A surface that mixes charged, polar and nonpolar groups poses an awkward problem for a binder, because each polar group stripped of water needs a new partner, while the hydrocarbon beside it needs a close fit. The site considered here, on a DUF5329 domain-containing protein from Holophagaceae, was of this kind. It combined one face of a helix, a serine-rich loop, and neighbouring strands joined by a turn.

The target sequence was: MIPVPLLLLVAPAPMPEAQKIEALIQAVADLQGAVFFRNGSQHAPKEAAEHLRLKWKNAGRKVKTAPEFIQYCASGSSLSGKPYEIRFRDGRTVLARDWLWTELKRMEAKP

The starting design, a helical minibinder of 67 residues, was: MTVAEQMARARKLSGKELVAEAERQAGKAKDSDLRLELRGGIKDHGGSKKKLLTILNRFLTKAAKQQ

In silico complex, binder last:
Amino acid sequence: MIPVPLLLLVAPAPMPEAQKIEALIQAVADLQGAVFFRNGSQHAPKEAAEHLRLKWKNAGRKVKTAPEFIQYCASGSSLSGKPYEIRFRDGRTVLARDWLWTELKRMEAKP
Amino acid sequence: MTVAEQMARARKLSGKELVAEAERQAGKAKDSDLRLELRGGIKDHGGSKKKLLTILNRFLTKAAKQQ
Repeated sequence: MIPVPLLLLVAPAPMPEAQKIEALIQAVADLQGAVFFRNGSQHAPKEAAEHLRLKWKNAGRKVKTAPEFIQYCASGSSLSGKPYEIRFRDGRTVLARDWLWTELKRMEAKP
Repeated sequence: MTVAEQMARARKLSGKELVAEAERQAGKAKDSDLRLELRGGIKDHGGSKKKLLTILNRFLTKAAKQQ
């Protein structure tokens, strides 16, 4: 009997929402030369990714989809109300939620 | 006790006492996201009494509205 893991390389199903959320967090962790702004403090990309993962864990059943993750976990501080921001190497600063929406749309455009 | 009264007491604390008070408030937090945010604020700004008081005030205000 062939074990099921041996067959994981068969044609991919549509990405589950949890895998999309993992990919978004990893995209933050993998930012090069960028700084994540949260509540007036600068954070390295890997530190920011860990923070987002903790917010996702804390959200529990409230967050089931990647859009909900962006809206409820990755948009801003519940304490200060300030949106999260990413400053890139070239000095441009964008809202983290806008950057993540772009990443999500790019991810979902792939067959 | 009102948030204003809690903050009046907090302003009298030393910097070290204020960090301890903020940590105590985080430990009592019922909202796990507010707890995470307060603990992050203590880590990032616990060396500044002025900034920590601002963060604590925001926390207590938000926590009071969630009752």

All structures were computed rather than measured, and every statement about binding is a prediction drawn from a modelled interface.

At the start, the binder's third helix lay against the target helix bearing H51, L54, K55 and N58. It also reached target S77, S78 and L79 in the loop, and R38, S41 and H43 on the strands. The binder's fourth helix met the loop at L79 and S80. Each mutant was made from the best design so far, called the parent, and compared with it.

The first substitution, R58Q, replaced a fourth-helix arginine that rested against target L79 and S80. The mutant was predicted to bind more strongly than the parent. Glutamine touched the same residues, so the contacts did not explain the gain, although shedding a positive charge at this spot may have helped against a site with basic groups of its own. R58Q was carried forward.

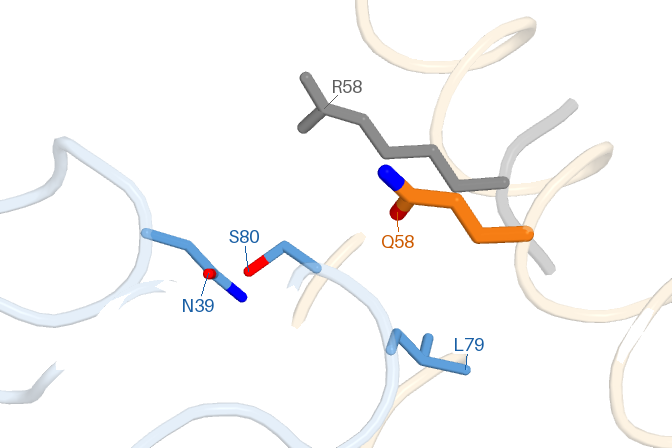
R58Q is shown with target N39, L79 and S80, with the old side chain in gray, the new one in orange and the target's residues in blue. These views use one predicted model apiece and draw its polar contacts as dashes; the discussion ignores those that don't recur across predictions.

Binder D44, in the third helix, formed a salt bridge with target R38, hydrogen-bonded to H43 and lay against S41. Its substitution by tyrosine, D44Y, was expected to impair binding. The tyrosine contacted target S41, H43 and E47 and made a hydrogen bond to E47, but the salt bridge and the bond to H43 were gone. The added bulk apparently did not repay the loss of a carboxylate, and the parent was kept.

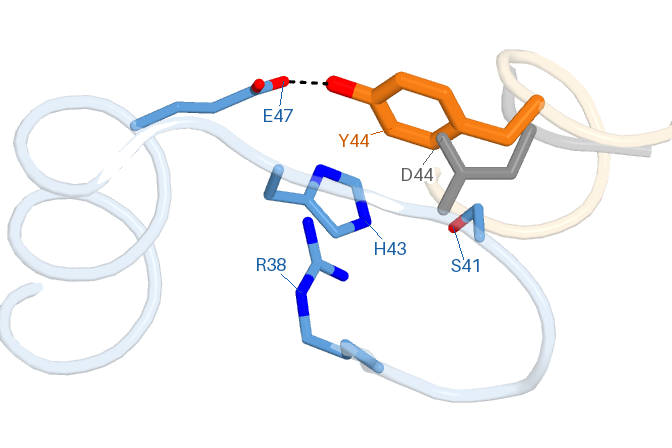
D44Y is shown beside target R38, S41, H43 and E47.

L36R altered a third-helix leucine that nestled against H51, L54 and K55 of the target helix. Its effect was to lower predicted affinity sharply. The mutant could not be placed on the target with confidence, leaving no new contacts to interpret. Leucine plausibly suited the nonpolar surface offered by L54 and the hydrocarbon stem of K55, whereas arginine would have brought a positive charge close to that lysine. Leucine stayed.

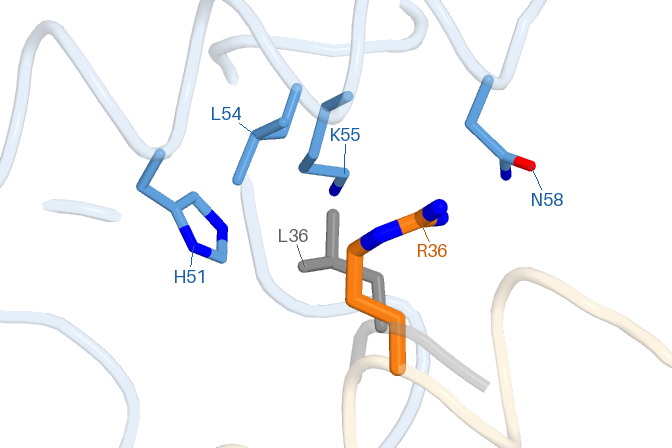
L36R is shown with target H51, L54, K55 and N58.

The next residue in the binder, E37, formed a salt bridge with target K55, hydrogen-bonded to S77 and the backbone of S78, and leaned on S77 and L79. Once E37K was introduced, the modelled interaction weakened greatly, and no reliable binding geometry emerged. Lysine cannot accept hydrogen bonds as a carboxylate does, and it probably turned attraction to K55 into repulsion. The substitution was dropped.

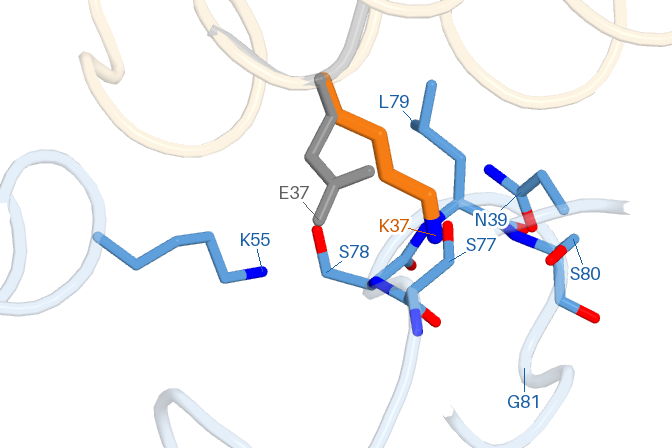
The E37K mutant is laid onto the parent's pose, with target residues including K55, S77, S78 and L79.

E37I exchanged the same glutamate, with its links to target K55 and the serine-rich loop, for a branched hydrocarbon. Relative to the parent, predicted binding deteriorated severely, and the binder's placement was again uncertain. Since isoleucine is neutral, repulsion alone could not account for both results. The position seemed to need the polar interactions of glutamate, which was retained.

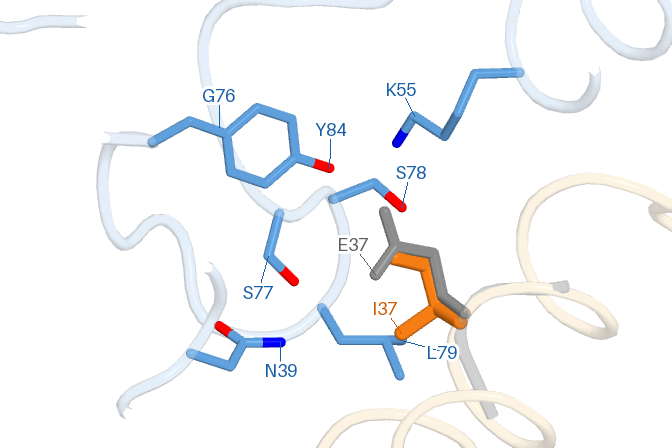
The E37I mutant is laid onto the parent's pose, among target N39, K55, G76, S77, S78, L79 and Y84.

K62E reversed the charge of a fourth-helix lysine that lay across target S78 and L79. This mutant was predicted to bind far more weakly than the parent and was set aside. The glutamate only grazed those residues, although binder H45 gained a hydrogen bond to target S41. A shorter, negative side chain may have covered the loop less well and been poorly matched to its backbone carbonyl oxygens.

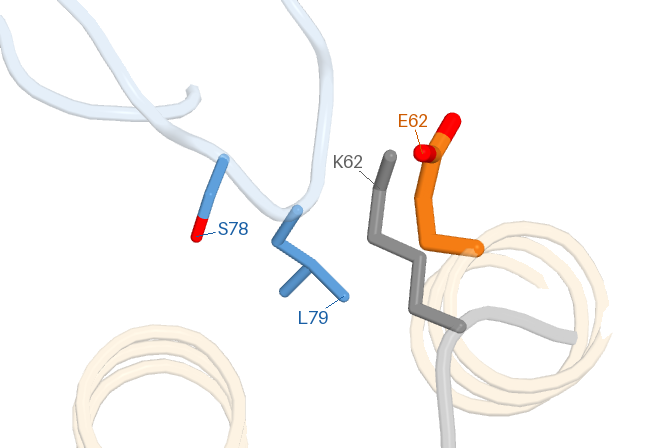
K62E is shown next to target S78 and L79.

Binder L34, in the third helix, made only glancing contact with target S78 and L79. Shortening it through L34V was expected to impair binding severely. Valine settled against S78, and binder H45 again bonded to target S41, so the contacts gave no clear reason for so large a loss. Valine branches close to the backbone and favors helices less than leucine does, which may have disturbed this part of the binder. The parent stood.

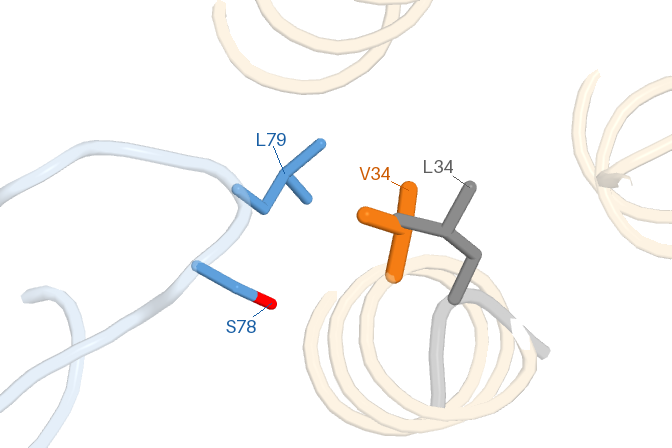
L34V is shown with S78 and L79 of the target loop.

D33E lengthened a third-helix aspartate that formed a salt bridge with target K55 and a hydrogen bond with S78. The substitution lowered predicted affinity and was not kept. Glutamate still bonded to S78 and rested against it, but lost the salt bridge. Among other shifts, binder L36 traded contact with target H51 for N58, and binder D44 lost its bond to target H43. With the charge unchanged, the likely fault was reach: an extra methylene placed the carboxylate where it no longer served both partners.

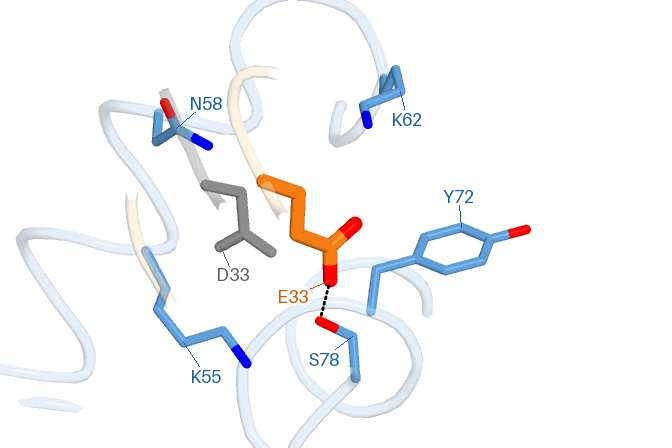
D33E is shown with the target's K55, N58, K62, Y72 and S78.

Binder L38, also in the third helix, only brushed target L79. Once L38F was introduced, the modelled interaction strengthened. The phenylalanine sat against L79, suggesting that the larger ring closed a gap beside this nonpolar loop residue. Nearby, binder S32 gained a hydrogen bond to target N58, binder L36 shifted from target H51 to N58, and binder E37 gave up contact with L79 while gaining a bond to target N39. These adjustments may also have contributed. The mutant became the parent.

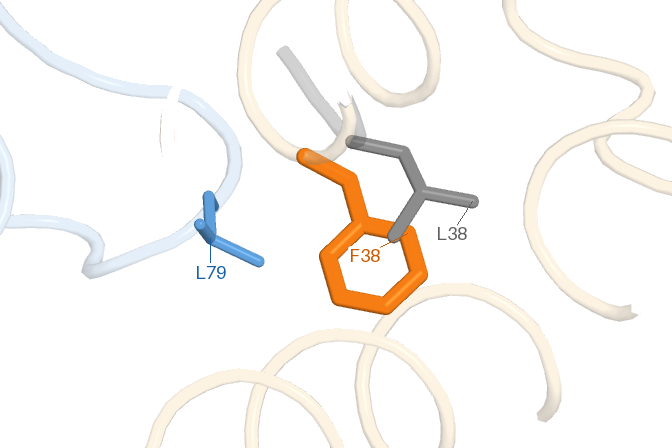
L38F is shown beside target L79.

D33Y placed an aromatic ring where the binder's aspartate lay against target K55, paired with its charge and hydrogen-bonded to S78. Relative to the new parent, predicted binding deteriorated sharply, and the complex had no dependable arrangement. Tyrosine removed the charge and probably crowded the space between the target's helix and loop. Together with D33E, this pointed to a need for a short acidic side chain, and aspartate remained.

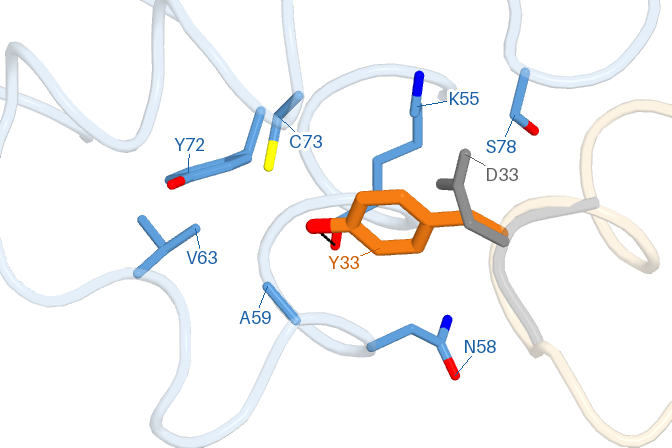
D33Y is shown among target residues including K55, N58, Y72 and S78.

G41A added a methyl group at a third-helix position that had no lasting contact with the target. The mutant was predicted to bind more strongly than the parent. Alanine lightly touched target N39 and L79, while binder E37 lost its hydrogen bond to target S77. Such faint new contact was unlikely to be the whole explanation, and alanine may also have steadied the helix by restricting a backbone that glycine left flexible. G41A joined R58Q and L38F in the parent.

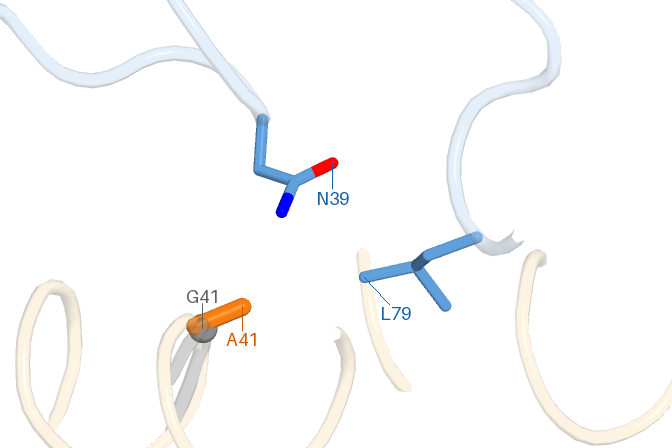
G41A is shown with target N39 and L79.

Binder K51, in the fourth helix, had no consistent partner on the target. Trimming it through K51A was expected to make essentially no difference to binding. Alanine did not engage the target either, so the position appeared to lie outside the interface, where length and charge mattered little. The parent was unchanged.

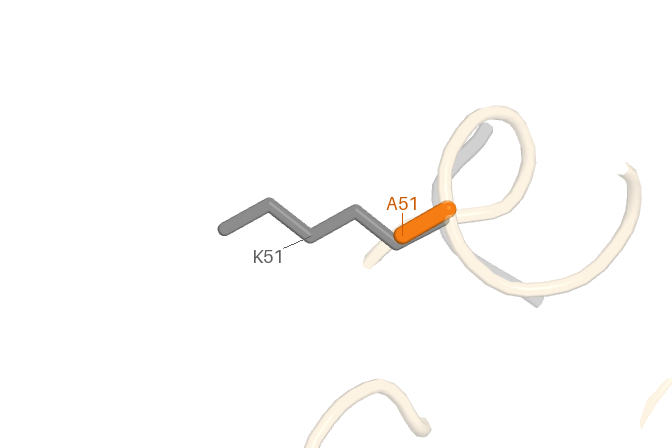
K51A is shown alone, with no target residue near enough to be drawn.

F59Y added a hydroxyl to a fourth-helix phenylalanine that skimmed target L79. It left predicted affinity about where it had been. Tyrosine made the same marginal contact and found no hydrogen-bonding partner on the target, so the ring common to both residues presumably did whatever the position required. Phenylalanine was kept.

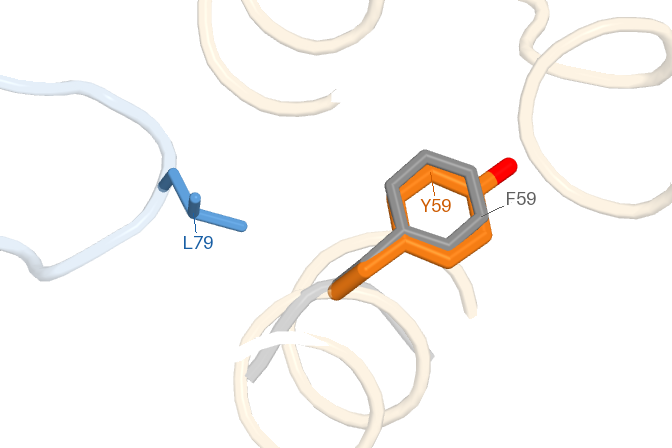
F59Y is shown near target L79.

In the parent as it then stood, binder E37 hydrogen-bonded to target N39, H51 and Y84, formed a salt bridge with K55 and lay against S77. Once E37D shortened it, the modelled interaction weakened greatly. Aspartate preserved the salt bridge and bonded to the side chain and backbone of target S78, but no longer reached N39, H51 or Y84. Gains elsewhere, including a salt bridge from binder D44 to target R38, did not compensate. Charge alone was evidently insufficient, and the length of glutamate probably let it tie separate parts of the site together. E37 was retained.

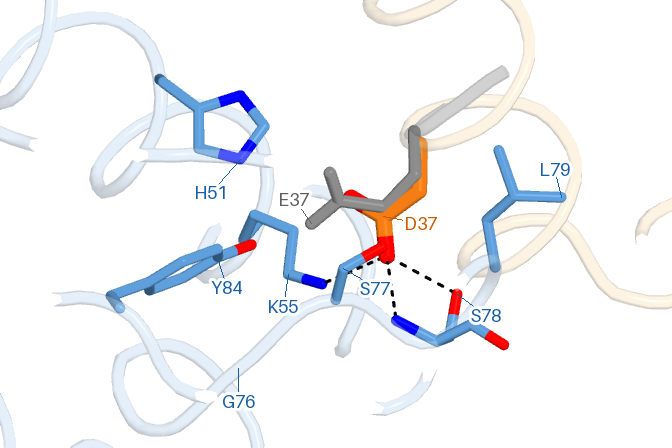
E37D is shown with target H51, K55, G76, S77, S78, L79 and Y84.

Q58M replaced the binder glutamine lying against target L79 and S80 with a nonpolar side chain of similar length. Relative to the parent, predicted binding persisted nearly unchanged, and glutamine stayed. Methionine kept the same contacts, while binder E37 regained its bond to target S77 and binder I55 lost contact with L79. The equivalence suggested that a flexible, uncharged side chain mattered more here than the amide itself.

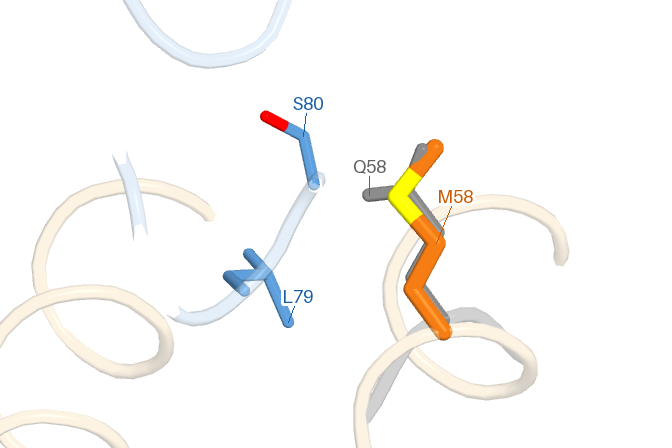
Q58M is shown beside target L79 and S80.

K62R changed the fourth-helix lysine that, in this parent, lightly touched target S78, L79, S80 and G81. The mutant was predicted to bind about as strongly as the parent and was not carried forward. Arginine hydrogen-bonded to the backbone of L79 and S80, but the cost of desolvating and ordering it may have cancelled the benefit. Set beside K62E, the result suggested that either long, basic side chain suited this edge of the loop.

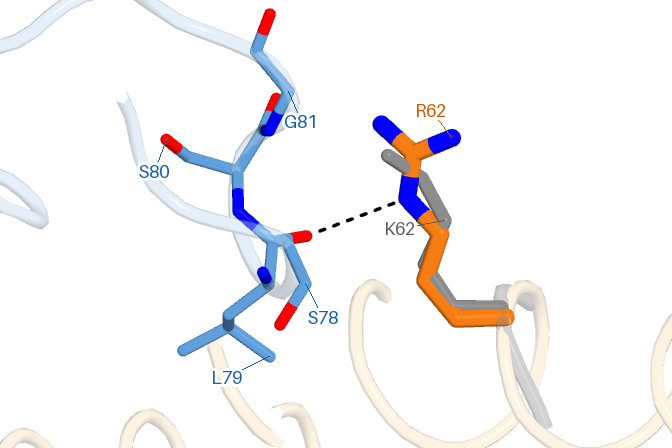
K62R is shown along target S78, L79, S80 and G81.

Binder L36 now rested against L54, K55 and N58 of the target helix. Making it acidic through L36E was expected to impair binding. Glutamate kept contact only with L54. Binder S32 lost its hydrogen bond to target N58, and the backbone of binder L34 lost its bond to target S78, although binder E37 gained a salt bridge with target R38. The loss was milder than with arginine, perhaps because an acid sat more easily near K55, but neither charged residue appeared to replace leucine's nonpolar fit. The parent was kept.

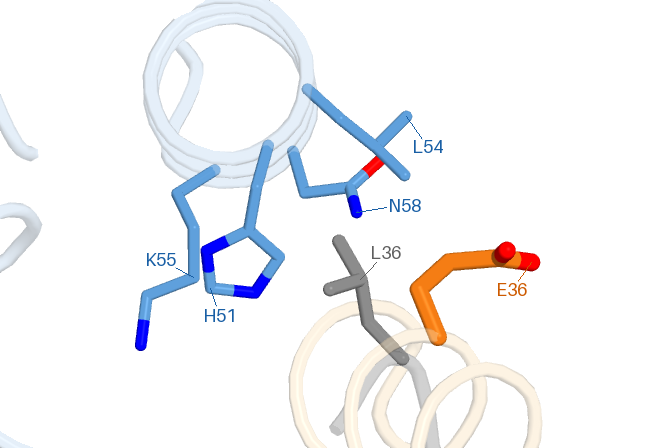
L36E is shown against target H51, L54, K55 and N58.

The best design overall carried R58Q, L38F and G41A. It was predicted to bind far more strongly than the starting design, with a confidently modelled interface.

Its sequence was: MTVAEQMARARKLSGKELVAEAERQAGKAKDSDLRLEFRGAIKDHGGSKKKLLTILNQFLTKAAKQQ

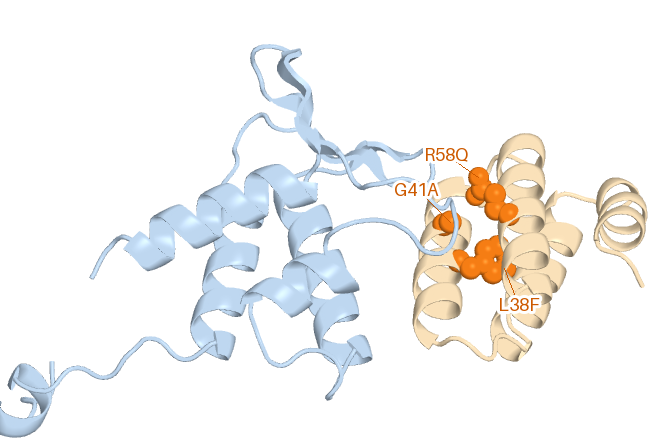
The whole final complex is shown with the target in pale blue, the binder in pale orange and the side chains that differ from the start as orange spheres.

Against this target, the predictions favored a third helix that presented acids of exactly the needed length: aspartate at 33 for target K55 and S78, and glutamate at 37 for target K55, N39, H51 and Y84. Around these they favored nonpolar residues, with leucine at 36 against the target helix, leucine at 34 and phenylalanine at 38 against target L79, and alanine over glycine at 41. Polar contacts held the ends, with binder S32 bonding to target N58, and binder D44 and H45 engaging the region of target N39, S41 and H43.

On the fourth helix, where binder I55 also met target L79, the predictions favored uncharged glutamine or methionine at 58 and a basic residue at 62, while positions 51 and 59 tolerated the substitutions tried. They disfavored charge of either sign at 36, an acid at 62, valine at 34, tyrosine at 33 or 44, and even a single methylene added to the acid at 33 or taken from the one at 37.